# Redesigning a nanobody loop by loop: D58N to V101P on a cobaltochelatase

The target is sirohydrochlorin cobaltochelatase from a Planctomycetota bacterium.

Target sequence: MQWLHDDTGTDSLGIVLIAHGSRRQSANEELERVAEGLRSRGFGCVVPSYLELAHPLIVEGGDICVTRGAKTILLLPYFLSSGRHVAEDLERARKELQERYADKVFLLAGPLGPHSLLVDILQQRVAEALVERDHISTSAQVD

Starting nanobody, numbered straight along the chain: QVQLQESGGGLVQPGGSLRLSCAASGTGAGLYSAGWYRQAPGKERELVASISRRGKIDYAESVEGRFTISRDNVKNTLYLQMNSLKPEDTAMYYCRDYETLSWGQGTQVTVSS

The two are predicted to dock like this:
Amino acid sequence: MQWLHDDTGTDSLGIVLIAHGSRRQSANEELERVAEGLRSRGFGCVVPSYLELAHPLIVEGGDICVTRGAKTILLLPYFLSSGRHVAEDLERARKELQERYADKVFLLAGPLGPHSLLVDILQQRVAEALVERDHISTSAQVD
Amino acid sequence: QVQLQESGGGLVQPGGSLRLSCAASGTGAGLYSAGWYRQAPGKERELVASISRRGKIDYAESVEGRFTISRDNVKNTLYLQMNSLKPEDTAMYYCRDYETLSWGQGTQVTVSS
């Protein structure tokens, strides 16, 4: 049981889920799927947001969370790692939102990596590729 | 349930103008943070214009100076005024409400002689 029911904590939490952004909407659709995954796990306010090139931008995402009644807003990067410029941009956005809404709490999470679950994902990818190699070999023999 | 309904598309000659509307209805819909997108045949859907709740506006380079996004917060309606239309503006146009993540059904704009 990784998440115990608690109406007071999760009901007031907003998540600004952050990717780099692309002008091509199809490239931004992965983040929307991840956001829906978080919602299905009980996070009622998850707003896909972008560093650049797509909307909403991070500060807009924070504004949306506040409008939805969030009292704690987490800036949650969907990156494997953050370079110095990205990390600085994220902290700048957090500070701007915190200044704009003095009565709210704005937090910034770290990037996805390093994390042991990422190694588990890579192991699955290896297994998937080896199955595909076997299907390719079998198809070449039969065809 | 949020519903977005676009209108105002049609056939127009090069150099002409159209005004698209997107009306929002249902719980939570307001188009306060929203945008217009388009998808031409054989191309990916792309952002055309966006407006934030605080009024910040952004345009694609290909339409800047010719298109104007606006909204009416009383009517919960988003607009796209399209002037000096070109054949390359031919596409299905969609609105999106960023607060509900809803898409409209689209309205066709065709620019041809």

Every structure and every verdict on binding in this talk was computed from predicted interface quality, and no experiment stands behind any of them.

## D58N and Y98F

The first design changed two binder residues. Asp58, in CDR2, hydrogen-bonded to the target's His55 and rested against it. Tyr98, in CDR3, lay over His55 and Pro56. D58N kept the size but removed the negative charge; Y98F kept the ring but removed its hydroxyl.

We looked at the pair together, and the predicted call was that it reduces binding, by a large margin. The starting nanobody stayed the best design so far. The model couldn't settle on a placement for the new binder, so there were no new contacts to read. The lost charge and the lost hydroxyl are both plausible causes, and this design can't separate them.

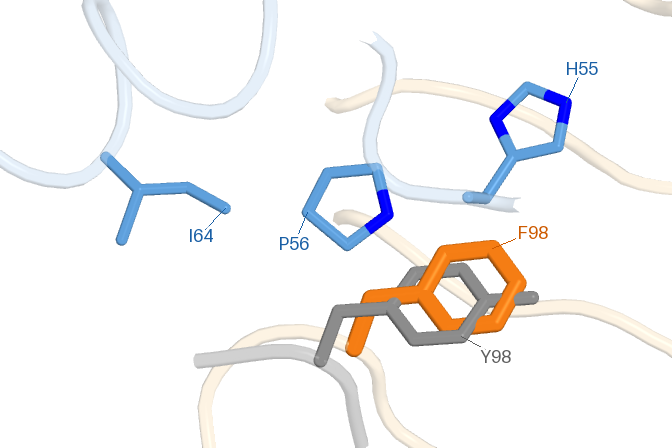
Y98F beside the target's His55, Pro56 and Ile64, with the old side chain in gray, the new one in orange and the target's residues in blue. Only one of the repeated predictions is pictured each time, with dashes for its possible hydrogen bonds; the text follows the consensus of the predictions, so the two can differ.

## E99F and T100D

Next came two neighbors in CDR3. Glu99 lay against the target's Ile64, while Thr100 had no steady contact. E99F swapped a charged chain for a large aromatic ring, and T100D introduced a negative charge.

The E99F and T100D change seemed to hurt predicted binding, plainly though not drastically, and neither edit was kept. Again no reliable placement came out. On paper, phenylalanine should like an isoleucine neighbor, so greasiness alone didn't rescue this design. The ring may simply have been too bulky there, but the new charge at 100 could equally be to blame.

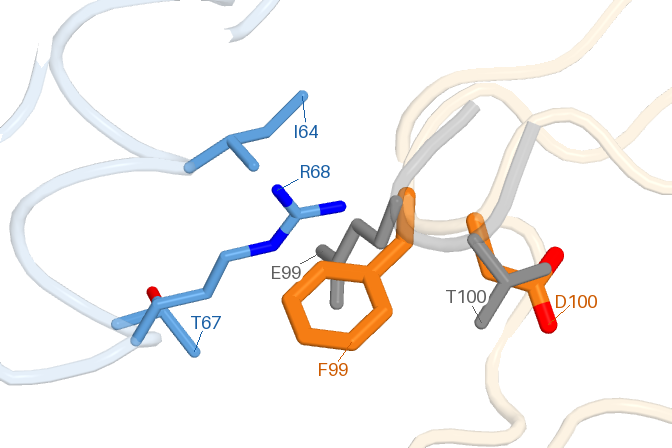
E99F and T100D near the target's Ile64, Thr67 and Arg68.

## R54S, R96H, E99D and L101F

This design touched four positions. In CDR2, Arg54 formed a salt bridge with the target's Asp63, lay against Arg100 despite the matching charge, and hydrogen-bonded to Tyr101. In CDR3, Arg96 formed a salt bridge with Glu32, Glu99 touched Ile64, and Leu101 sat against Pro48. The edits were R54S, R96H, E99D and L101F.

Benchmarked against the best design so far, the four-edit variant ranked lower for predicted binding, and the starting nanobody was retained. The model gave no dependable interface. A likely contributor was charge: serine can't form a salt bridge with Asp63, and histidine is a weaker partner for Glu32 than arginine because it is often neutral. The other two edits may have mattered as well.

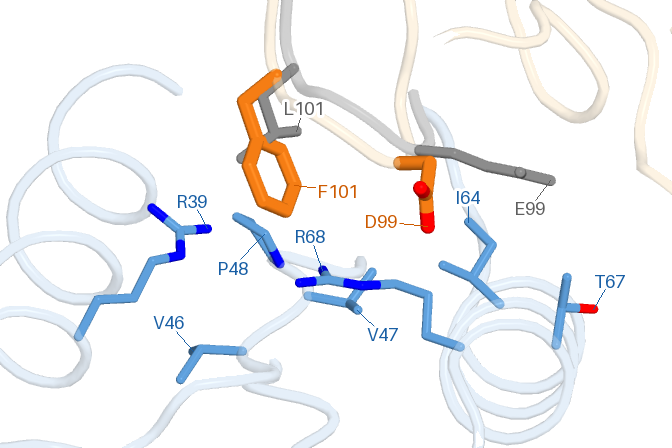
L101F and E99D near target residues including Pro48, Ile64 and Arg68.

## Y32Q, S52E, R53S and E99P

Four more edits went onto the starting nanobody. Tyr32, in CDR1, had no steady contact. In CDR2, Ser52 touched the target's Glu60 and Arg53 touched Thr67. Glu99, in CDR3, still lay against Ile64. The edits were Y32Q, S52E, R53S and E99P.

We looked at all four at once, and the predicted call was that they enhance binding. This became the best design so far, and all four edits were carried forward.

Gln32 still touched nothing steadily. Glu52 sat against Glu60, two negative charges side by side. Ser53 hydrogen-bonded to Glu60 through both its backbone and its side chain. Pro99 kept its contact with Ile64, and its backbone hydrogen-bonded to Arg68. Elsewhere, Ser33 now reached Ile64 and Leu101 reached Glu32. The new hydrogen bonds probably outweighed the awkward pair of glutamates, but the credit belongs to the group.

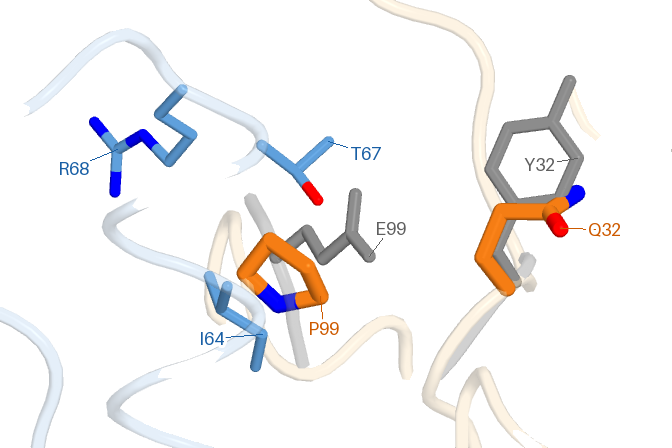
E99P and Y32Q with the target's Ile64, Thr67 and Arg68.

## S33T, E52Q, R96Y and L101V

From that new base, Ser33 in CDR1 hydrogen-bonded to the target's Glu60 and touched Ile64 too. Glu52 sat beside Glu60, Arg96 held its salt bridge with Glu32, and Leu101 lay against Glu32 and Pro48. The edits were S33T, E52Q, R96Y and L101V.

The four-part change seemed to hurt predicted binding badly, and none of it was kept. No trustworthy placement emerged. The clearest chemical loss was at 96, where tyrosine has no positive charge to offer Glu32. That is a candidate, not a proven cause, since three other residues changed too.

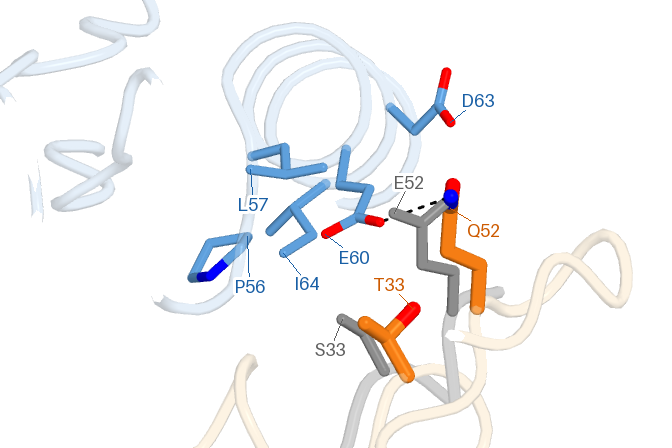
E52Q and S33T near the target's Glu60, Ile64 and neighboring residues.

## S50V and L101V

L101V came back, this time with S50V. Ser50, in CDR2, hydrogen-bonded to the target's His55 and rested against it. Leu101 still lay against Glu32 and Pro48.

Benchmarked against the best design so far, the S50V and L101V variant ranked higher for predicted binding. It took over as the best, with both edits carried forward.

Val50 gave up the hydrogen bond but still lay against His55, and Val101 kept both of leucine's neighbors. Glu44, in the framework, gained a hydrogen bond to the backbone of Ser26. There were losses too: Ser33 no longer rested against Glu60, Arg54 lost its salt bridge with Asp63, and Asp58 lost its hydrogen bond to His55. A tally of contacts therefore doesn't explain the gain. Perhaps a nonpolar side chain suited the face of His55 better, but the two edits weren't tested apart.

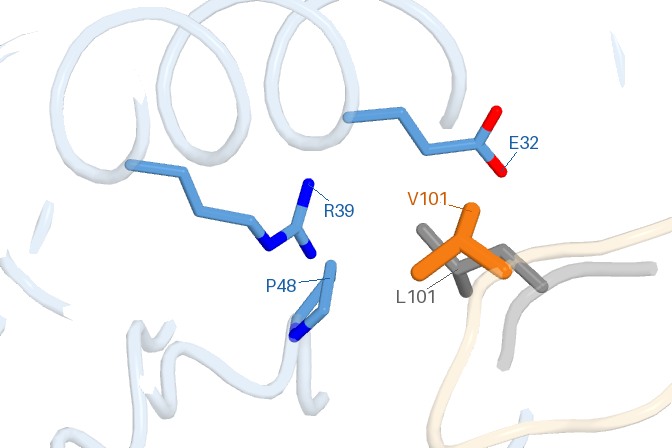
L101V beside the target's Glu32, Arg39 and Pro48.

## E52D and V101I

The next design made two modest swaps. E52D shortened the acid beside the target's Glu60 while keeping its charge. V101I added a little bulk where Val101 touched Glu32 and Pro48.

We looked at the pair, and the predicted call was that it reduces binding by a wide margin. Neither edit was kept. Curiously, Asp52 still sat against Glu60 and Ile101 still met Glu32 and Pro48, yet the binder as a whole shifted on the target. The local contacts don't explain the drop.

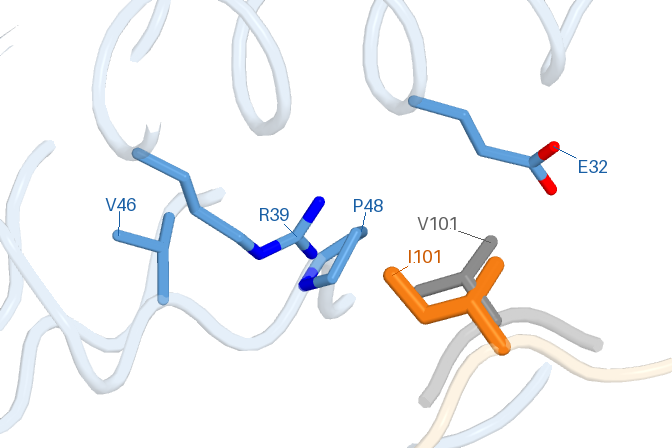
V101I near the target's Glu32, Arg39, Val46 and Pro48.

## S33A and P99I

Now one edit in CDR1 and one in CDR3. Ser33 hydrogen-bonded to the target's Glu60 and touched Ile64. Pro99 also touched Ile64, with its backbone hydrogen-bonded to Arg68. The edits were S33A and P99I.

The S33A and P99I change seemed to hurt predicted binding severely, so both were dropped. The model found no stable arrangement. Alanine has no hydroxyl, so it can't replace serine's hydrogen bond to Glu60, which is one likely reason. What P99I did by itself is unknown.

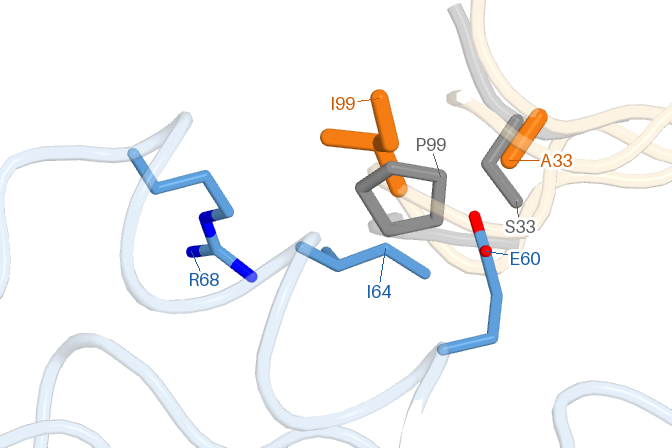
P99I and S33A with the target's Glu60, Ile64 and Arg68.

## G30L, Q32Y, S53R and R54D

This design edited CDR1 and CDR2 together. Gly30 and Gln32 had no steady contacts. Ser53 hydrogen-bonded to the target's Glu60 through backbone and side chain, and Arg54 lay against Asp63 and Arg100. The edits were G30L, Q32Y, S53R and R54D, with Q32Y and S53R restoring the starting residues.

Benchmarked against the best design so far, this variant ranked far lower for predicted binding, and the best design stood. No believable interface was returned. R54D may have hurt by bringing a negative charge near Asp63, but four simultaneous edits leave the blame shared.

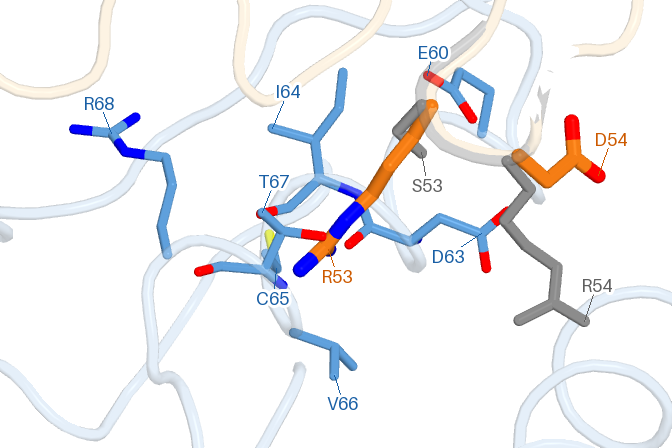
S53R and R54D, laid onto the earlier design's pose, near target residues including Glu60, Asp63 and Thr67.

## S53I

Here was a single edit, which makes it easier to interpret. Ser53 made two hydrogen bonds to the target's Glu60, one from its backbone and one from its side chain. S53I kept the first possible and ruled out the second.

We looked at S53I alone, and the predicted call was that it enhances binding. It became the best design so far, and Ile53 was carried forward.

The backbone hydrogen bond to Glu60 remained. The new side chain lay across Glu60, Asp63, Ile64 and Thr67, a much broader contact than serine had made. The probable reason is that this nonpolar surface, especially against Ile64, was worth more than one side-chain hydrogen bond.

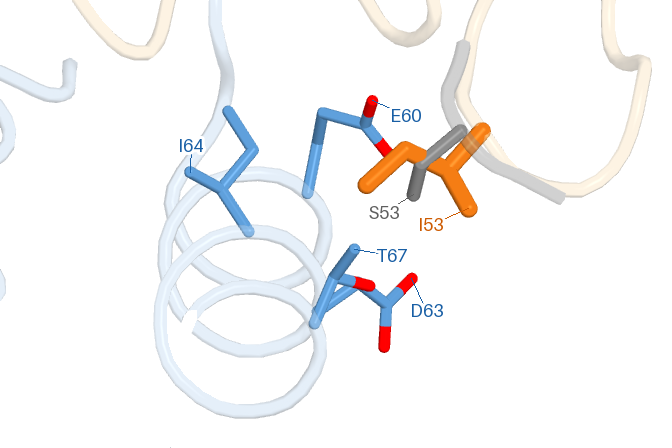
S53I with the target's Glu60, Asp63, Ile64 and Thr67.

## E52Y

Another single edit followed. Glu52 sat against the target's Glu60 with its charge close to a matching one, so it looked like an easy residue to improve. E52Y replaced it with a large, uncharged aromatic.

The E52Y change seemed to hurt predicted binding greatly, and Glu52 stayed. The model no longer gave a dependable placement. Tyrosine's bulk may not have fitted beside Glu60, though the contacts don't confirm it. At least in the prediction, removing a like-charge pair was no guarantee of a gain.

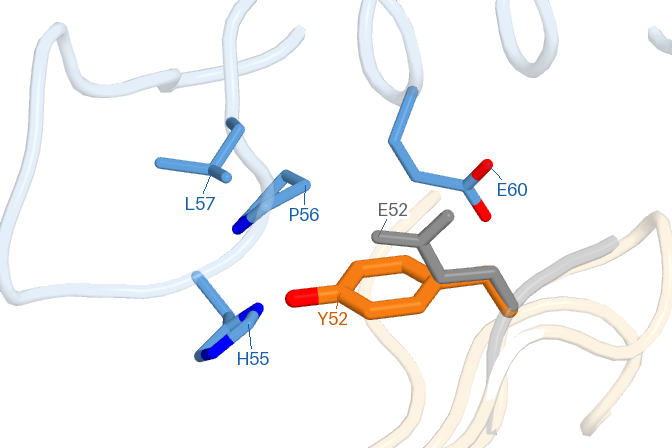
E52Y, laid onto the earlier design's pose, near the target's His55, Pro56, Leu57 and Glu60.

## V50S, E52Y, R54G and V101G

E52Y returned with three companions. Val50 lay against the target's His55, Arg54 against Arg100, and Val101 against Glu32 and Pro48. V50S restored the starting serine, while R54G and V101G removed whole side chains.

Benchmarked against the best design so far, the four-edit variant ranked far lower for predicted binding, and nothing was kept. No usable pose came back. E52Y had already done this much damage alone, so it probably contributed here; the other three can't be judged.

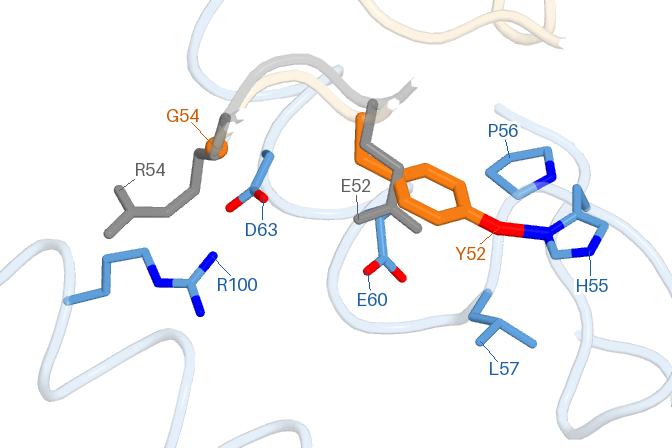
E52Y and R54G near target residues including His55, Glu60, Asp63 and Arg100.

## I53A, D58G, Y98F and V101I

This design trimmed three residues and enlarged one. Ile53 covered the target's Glu60, Asp63, Ile64 and Thr67. Asp58 now had only a marginal contact with His55, Tyr98 lay over His55 and Pro56, and Val101 met Glu32 and Pro48. The edits were I53A, D58G, Y98F and V101I.

We looked at the set, and the predicted call was that it reduces binding by a large margin. The best design was unchanged. The interface couldn't be modeled with any certainty. Alanine offers far less nonpolar surface than isoleucine, a likely part of the loss, though not separable from the rest.

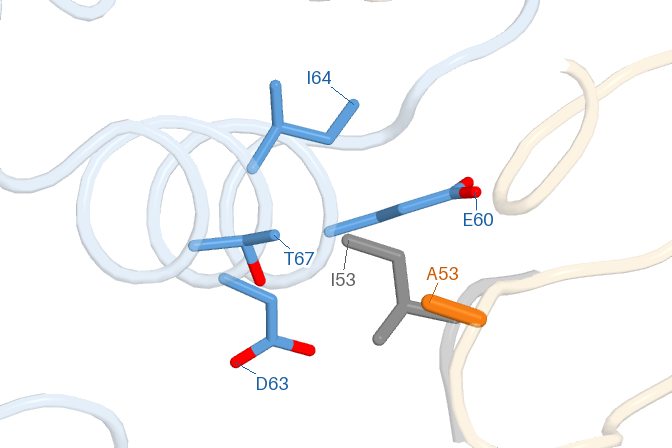
I53A with the target's Glu60, Asp63, Ile64 and Thr67.

## E52F and R54Y

Two aromatics went into CDR2. Glu52 sat beside the target's Glu60, and Arg54 lay against Arg100. The edits were E52F and R54Y.

The E52F and R54Y change seemed to hurt predicted binding heavily, and both were discarded. No clear pose resulted. Phenylalanine is nearly as large as the tyrosine that failed alone at 52, so bulk is again a reasonable suspicion. R54Y remained untested by itself.

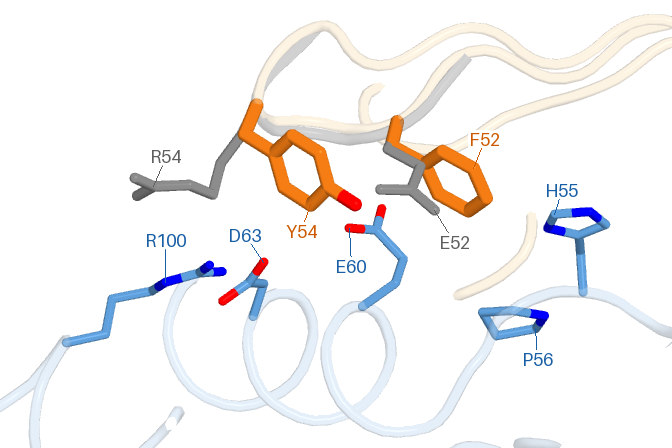
E52F and R54Y, laid onto the earlier design's pose, near target residues including Glu60, Asp63 and Arg100.

## I53S, R54Y, Y98P and V101P

This design paired I53S, a return to serine, with R54Y and two prolines, Y98P and V101P. Ile53 covered the target's Glu60, Asp63, Ile64 and Thr67; Arg54 lay against Arg100; Tyr98 rested on His55 and Pro56; Val101 touched Glu32 and Pro48.

Benchmarked against the best design so far, this variant ranked far lower for predicted binding, and it was set aside. The model reached no firm placement. I53S undid a gain seen in isolation, so it probably cost something. Y98P also removed the aromatic ring facing His55 and Pro56, but the shares can't be divided.

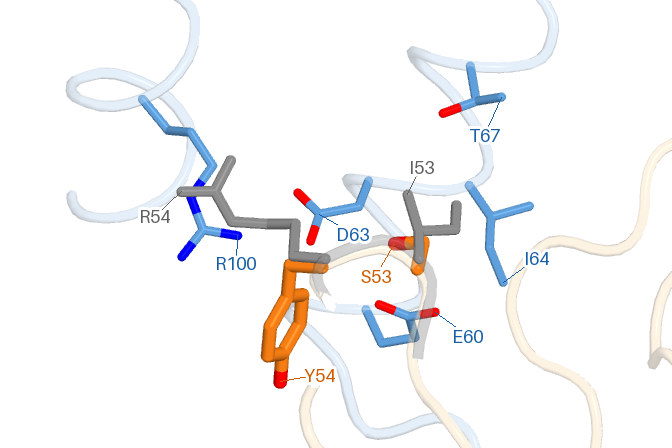
I53S and R54Y, laid onto the earlier design's pose, near target residues including Glu60, Ile64 and Arg100.

## The best design overall

The S53I design finished as the overall best. Relative to the start it carried Y32Q, S50V, S52E, R53I, E99P and L101V, and it ranked far better for predicted binding, with a confidently modeled interface.

Final nanobody: QVQLQESGGGLVQPGGSLRLSCAASGTGAGLQSAGWYRQAPGKERELVAVIEIRGKIDYAESVEGRFTISRDNVKNTLYLQMNSLKPEDTAMYYCRDYPTVSWGQGTQVTVSS

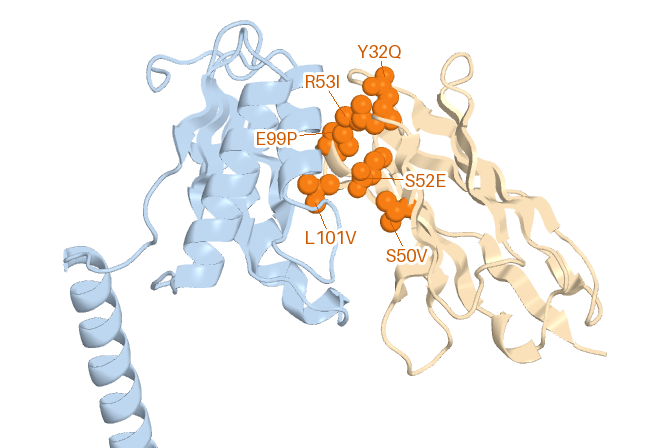
The whole final complex, with the target in pale blue, the binder in pale orange, and the side chains that differ from the start as orange spheres.

## What this target wants from a binder

The predictions favor a nonpolar, medium-sized side chain at binder position 53, lying across the target's Glu60, Asp63, Ile64 and Thr67. This is the best-supported lesson, because S53I was tested alone.

At 52, they favor keeping glutamate and avoiding tyrosine, which failed alone. Aspartate, glutamine and phenylalanine appeared only in losing combinations, and the contacts don't explain glutamate's advantage.

Other lessons are shared among edits. Valines at 50 and 101 suited His55 and the Glu32 and Pro48 patch as a pair. Proline at 99 came in with a winning group, beside Ile64. Arginine at 96, facing Glu32, and arginine at 54, near Asp63 and Arg100, were never replaced without a predicted loss, so a positive charge looks worth keeping at both. The same caution covers Ser33, which hydrogen-bonds to Glu60, and Tyr98, whose ring rests on His55 and Pro56. In the framework, Glu44 was never edited, but its modeled salt bridge with Arg24 and hydrogen bonds to Ser26 argue for leaving it alone.

What the predictions warn against is bulk beside Glu60 at 52, and stripping nonpolar surface from 53.